Engineer: A phenylalanine on a helix of our target, a peptidoglycan-binding protein from an unclassified Mesorhizobium, sits amid the starting nanobody's contacts.

The target sequence is: MKWNQEVQFALLAFGYYSGEIDGEMNPDLRAGLQNMQADYSLKVTGTITPETLTALRIEHASCRSRPWRSPHPIR

The starting nanobody is: DVQLQASGGGSVQAGGSLRLSCVASQNISSGYTIGWYRQVPGSQRERVALIFSDLTAYAGSVEGRFTISRDNAKNSIYLQMNNLKPEDSAVYYCRATKKNPYWGQGTQVTVSS

Modelled complex:
Amino acid sequence: MKWNQEVQFALLAFGYYSGEIDGEMNPDLRAGLQNMQADYSLKVTGTITPETLTALRIEHASCRSRPWRSPHPIR
Amino acid sequence: DVQLQASGGGSVQAGGSLRLSCVASQNISSGYTIGWYRQVPGSQRERVALIFSDLTAYAGSVEGRFTISRDNAKNSIYLQMNNLKPEDSAVYYCRATKKNPYWGQGTQVTVSS
């Protein structure tokens, strides 16, 4: 649950997502993933992939409630 | 519905500091994404700093200078703004959202060179 919430939060921070941080897949999250993946020249899957986590700067260990900050502007 | 009251704005010279506060009318410690946004006339509101649980994110223009924090016992959210620049001048709004967004009425920050 926290893992998916970290992705939702990162996408919200980068301007790709505006829905609830509830850990659930929904159409807005899928669209946000697709748009982010396209902008980062990743395979556009609409799902959480290892390449997506790397690009969002979410390490596998960080989904275990480790704090993080984005150094990039919110888009 | 959540009512938010933002305060702490004012005028400072460049290089100065301000601390913004936002008090919620109910408990927002669980499940809410909390943020500070800012707006200059004629532009869209932009995200400045966000917090959810123990996660934080910042706009690049404020990274290292601004710190978002919260005090759950007081239902309060803070934005510590250091090394302020004229381009930080704006109306600052706090926002809390779970399913629905709720906004404070804003507090003006003016930074003179």

Analyst: That is target F9, counting sequentially along each chain, with no antibody numbering scheme. Every structure and binding effect here is computed rather than measured. Each candidate is compared with its parent, the best design so far.

Engineer: In the binder's CDR1, T33 grazes target F9, L12 and I21. Pick the word for the T33F candidate's predicted binding: stronger or weaker?

Analyst: Far weaker, with no reliable pose. A phenyl ring may need more room than this position offers.

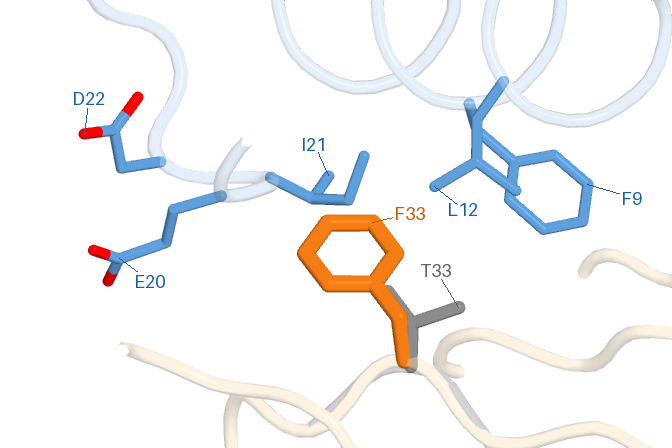
T33F is laid onto the parent's pose near target F9, L12 and I21, with the old side chain gray, the new one orange and target residues blue. Each close-up shows one of several predicted models, with close polar atoms joined by dashes; the text goes by what most predictions agree on, which may be fewer bonds.

Engineer: In CDR2, A59 brushes target H72, P73 and I74. Give me a call on A59N: keep, cut, or indifferent?

Analyst: Indifferent; predicted binding is flat, so the parent stays. Asparagine finds no lasting contact, suggesting that alanine's light touches contribute little.

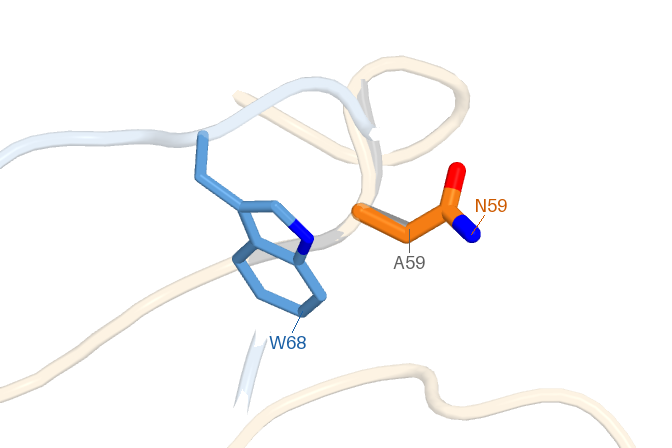
A59N is shown near target W68, with the parent laid onto the new pose.

Engineer: F52 in CDR2 rests against target Q5, F9 and I21. Predict the effect of F52I on complex formation.

Analyst: It is predicted to be strongly disfavoured, and no dependable pose emerges. Isoleucine is also hydrophobic, but branches right beside the backbone, a shape that may fit poorly here.

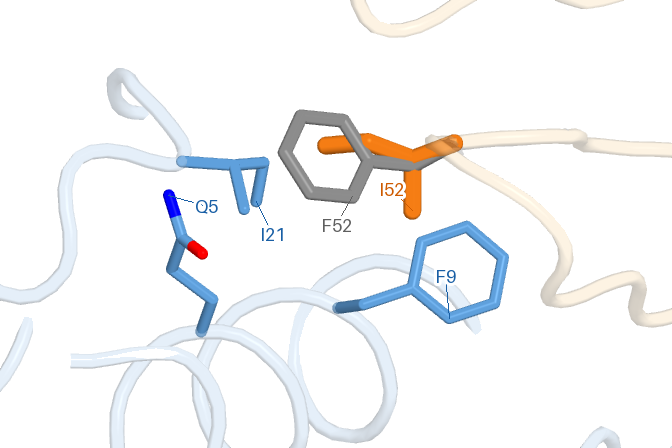
F52I is laid onto the parent's pose beside target Q5, F9 and I21.

Engineer: L50 in CDR2 packs against target F9, L12, A13 and I74. After L50S, should the nanobody bind more or less avidly?

Analyst: Less avidly, the prediction says. Serine retains only F9, the pose shifts, and binder K98 gains contact with target E20. A small polar side chain probably leaves this hydrophobic patch poorly covered.

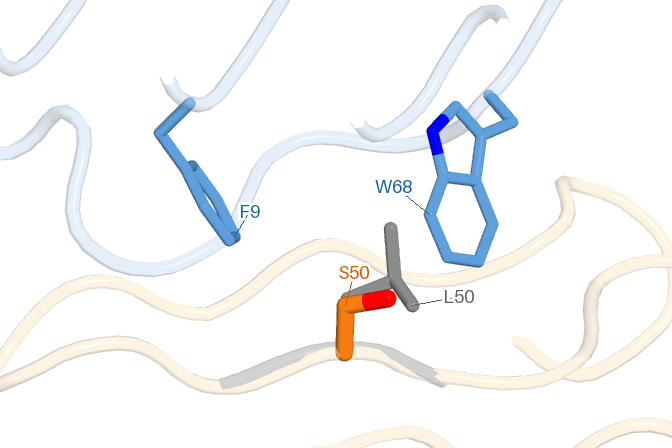
L50S is shown with target F9 and W68, with the parent laid onto the new pose.

Engineer: L55 in CDR2 lies against target E6, F9 and W68. Is predicted binding worse or better with L55I?

Analyst: Worse. Isoleucine touches the same residues, but binder A57 loses its packing against target W68. Branching nearer the backbone may disturb how this stretch settles.

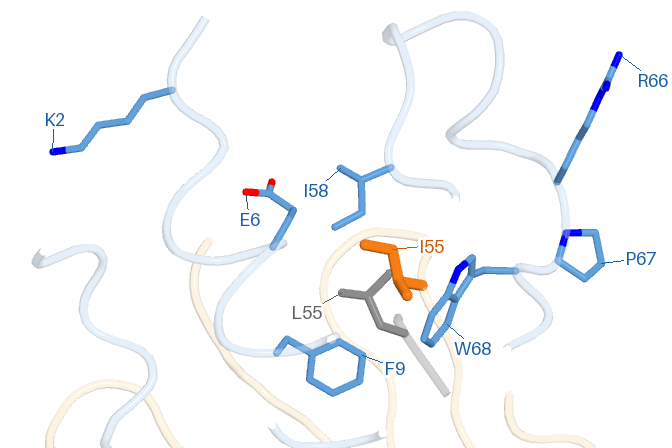
L55I is shown among target E6, F9, P67 and W68.

Engineer: Binder L50 covers that hydrophobic patch, while K99 in CDR3 leans on target E20. Is the candidate with L50W and K99R a stronger binder?

Analyst: No, it is predicted to be much weaker, without a trustworthy pose. Tryptophan may crowd the patch, though its effect cannot be separated from the arginine's.

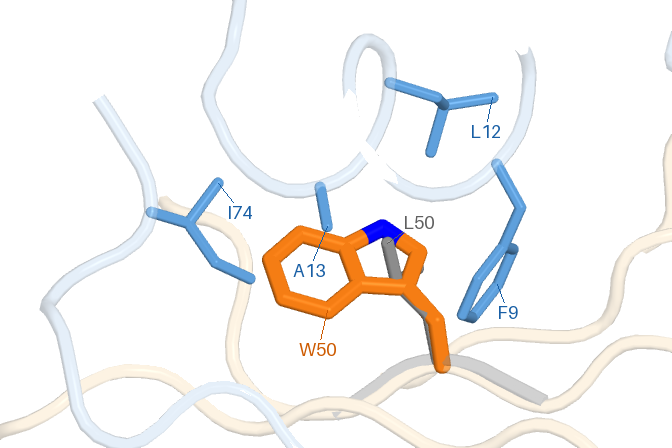
L50W is laid onto the parent's pose beside target F9, L12, A13 and I74.

Engineer: In CDR3, K98 skims target E20 and K99 packs against it. With K98D and K99H, is modelled binding stronger or weaker?

Analyst: Weaker, and the pose is uncertain. Making the loop more negative beside an acidic target residue could be costly, but neither edit is isolated. The starting design remains the parent.

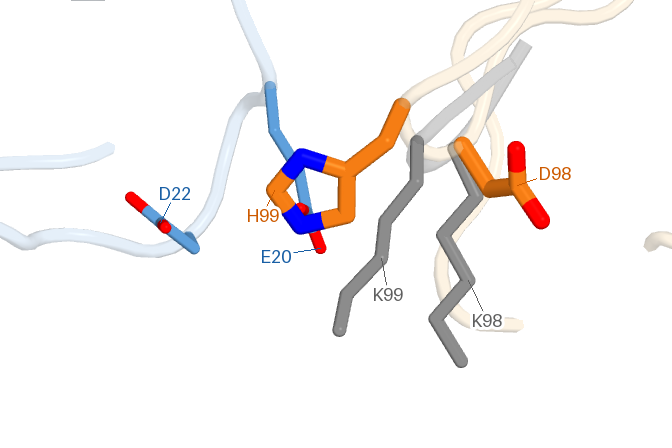
K98D and K99H are laid onto the parent's pose near target E20 and D22.

Engineer: Back to binder F52, against target Q5, F9 and I21. Your call on F52L: keep, cut, or indifferent?

Analyst: Keep; predicted binding improves, making this the parent. Leucine holds Q5 and F9 but gives up I21. Binder G31 gains a backbone hydrogen bond to Q5, and binder T33 settles against F9. Meanwhile binder L50 loses target A13, binder A57 loses target W68, and binder D54 approaches the like charge of target E6. Leucine, smaller than phenylalanine and branched farther out than isoleucine, may let CDR1 seat closer.

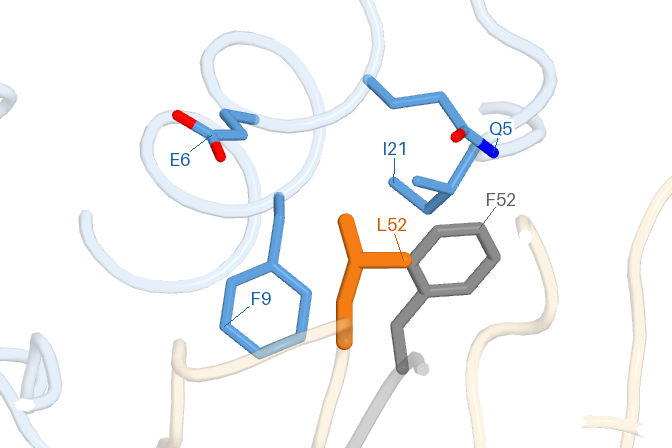
F52L is shown with target Q5, E6, F9 and I21.

Engineer: In CDR2, I51 just reaches target F9, and L55 contacts E6, F9 and W68. Predict how I51R with L55M affects complex formation.

Analyst: It is predicted to be favoured, and both edits enter the parent. Arginine still only grazes F9, methionine keeps leucine's partners, and binder K99 gains a salt bridge with target E24. Flexible methionine may fit the aromatic rings better, but neither edit can take the credit alone.

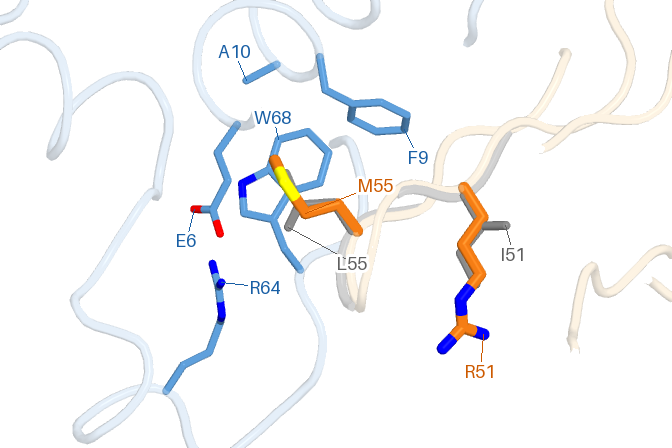
I51R and L55M are shown with target E6, F9, R64 and W68.

Engineer: Binder K99 now pairs with target E24. After K99N, is the nanobody expected to bind more or less avidly?

Analyst: Apparently neither, so the parent stays. Asparagine has no persistent target contact. The salt bridge may be worth little, as is common for charge pairs exposed to water.

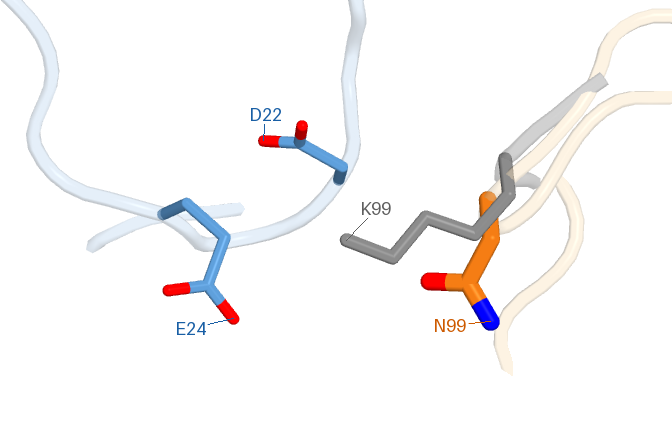
K99N is shown near target D22 and E24.

Engineer: Binder L50 contacts target F9 and I74. D54 in CDR2 forms a salt bridge with target R64, rests on P67 and shares a backbone hydrogen bond with W68. Is predicted binding worse or better with L50D and D54Q?

Analyst: Far worse. Aspartate keeps only F9 and glutamine merely brushes P67 and W68, although binder framework R47 gains target L12. Placing a charge on a hydrophobic patch and losing the R64 pairing are both plausible costs.

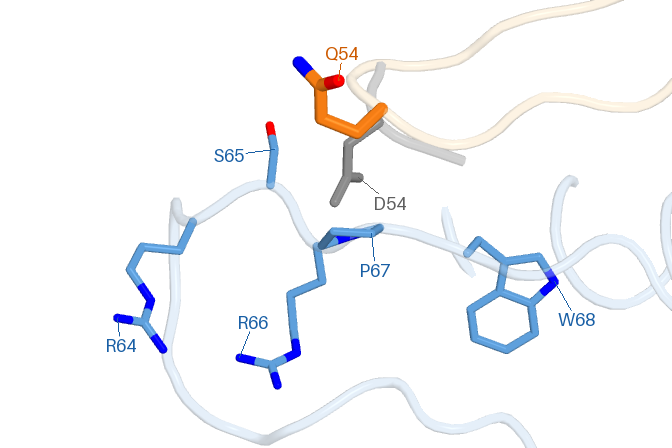
D54Q is shown with target R64, P67 and W68.

Engineer: Y58 in CDR2 hydrogen-bonds to target I74, backbone to backbone. Is the Y58I candidate a stronger binder?

Analyst: No, it is computed to be far weaker. Isoleucine has no stable target contact, and binder K99 loses target E24. The contacts don't explain why a backbone bond needs this side chain; perhaps tyrosine helps position the segment.

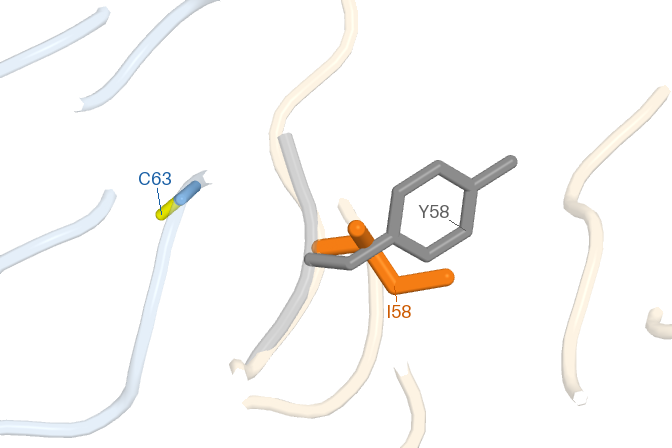
Y58I is shown with target C63, with the parent laid onto the new pose.

Engineer: Binder D54 engages target R64, P67 and W68, and binder Y58 bonds to target I74. Pick the word for predicted binding with D54H and Y58E: stronger or weaker?

Analyst: Much weaker. Yet both backbone bonds survive, histidine meets target C63, glutamate forms a salt bridge with target R69, and binder R47 gains target L12 and I74. Losing the R64 pairing, the tyrosine ring or both may outweigh those additions.

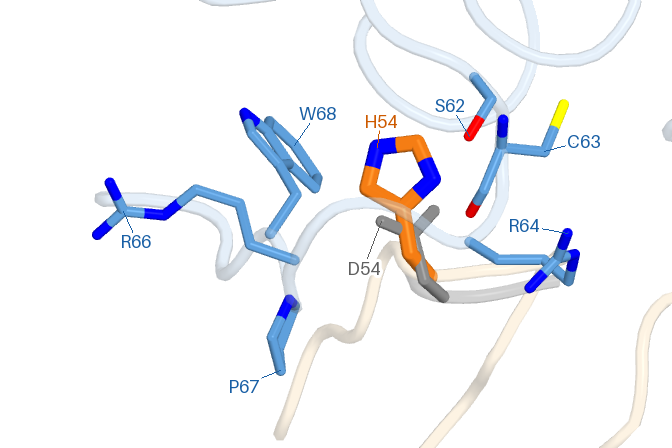
D54H is shown with target C63, R64, P67 and W68.

Engineer: Binder K98 lightly touches target I21 and D22, while K99 pairs with target E24. Keep, cut, or indifferent on K98R with K99N?

Analyst: Indifferent; modelled binding is flat and the parent stands. Arginine keeps the same faint contacts, and asparagine skims target E20 and D22. Again the E24 bridge looks dispensable.

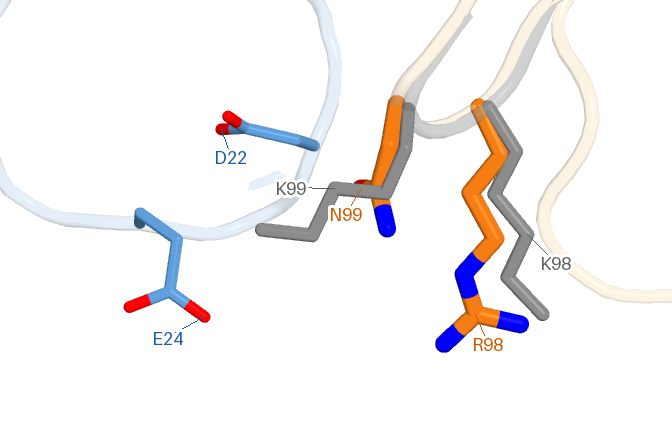
K98R and K99N are shown near target D22 and E24.

Engineer: Binder G31 bonds through its backbone to target Q5, and K99 has that E24 bridge. Predict the effect of G31R with K99G on complex formation.

Analyst: It is predicted to be about unaffected, so neither edit is carried forward. Arginine keeps the backbone bond, adding a hydrogen bond to Q5 and a salt bridge with target E6. Glycine grazes target E20, I21 and D22, and binder R47 gains target L12 and I74. Gains and losses may cancel, or may all be small.

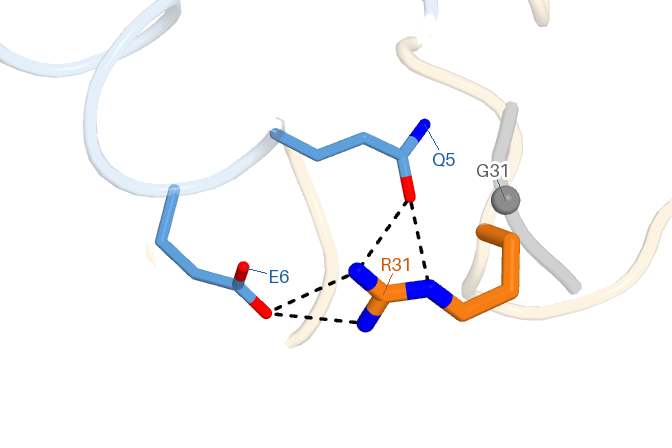
G31R is shown with target Q5 and E6.

Engineer: Binder M55 nestles against target E6, F9 and W68, and Y58 holds the backbone of target I74. After M55S and Y58D, should binding be more or less avid?

Analyst: Far less avid, by prediction, and no convincing pose is found. Removing hydrophobic bulk beside the aromatic rings could hurt, as could losing tyrosine, but their shares are unknown.

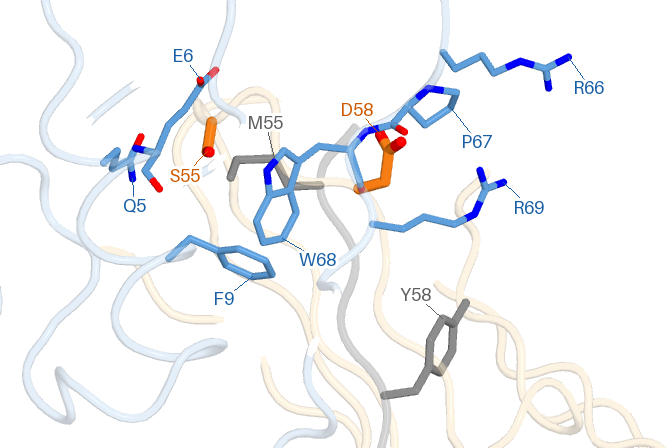
M55S and Y58D are laid onto the parent's pose near target E6, F9, W68 and R69.

Engineer: Which design comes out best overall?

Analyst: The one carrying I51R, F52L and L55M. It is predicted to bind far better than the start, with moderate confidence in its interface.

Its sequence is: DVQLQASGGGSVQAGGSLRLSCVASQNISSGYTIGWYRQVPGSQRERVALRLSDMTAYAGSVEGRFTISRDNAKNSIYLQMNNLKPEDSAVYYCRATKKNPYWGQGTQVTVSS

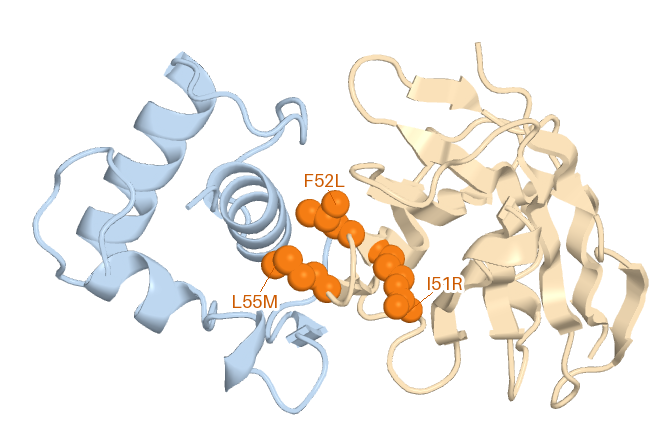
The whole final complex shows the target in pale blue and the binder in pale orange, with the I51R, F52L and L55M side chains as orange spheres.

Engineer: What does this target want from a binder?

Analyst: The predictions favour well-fitted, mostly hydrophobic packing around target F9, supplied by binder T33, L50, L52, M55 and A57. Shape matters: leucine is preferred at 50 and 52, and methionine suits 55, at least alongside R51. They argue against isoleucine at 52 or 55, phenylalanine at 33 and serine at 50. Tryptophan and aspartate at 50 are suspect too, though seen only in paired edits.

They also favour backbone hydrogen bonds from binder D54, T56 and Y58 to the target stretch containing W68, S70 and I74. Retain tyrosine at 58, and probably aspartate at 54 facing target R64. Binder 59 and 99 tolerate asparagine, though making the CDR3 lysine pair more negative looks unfavourable. An extra salt bridge is no assurance of better predicted binding, so the fit around F9 and the backbone pairing come first.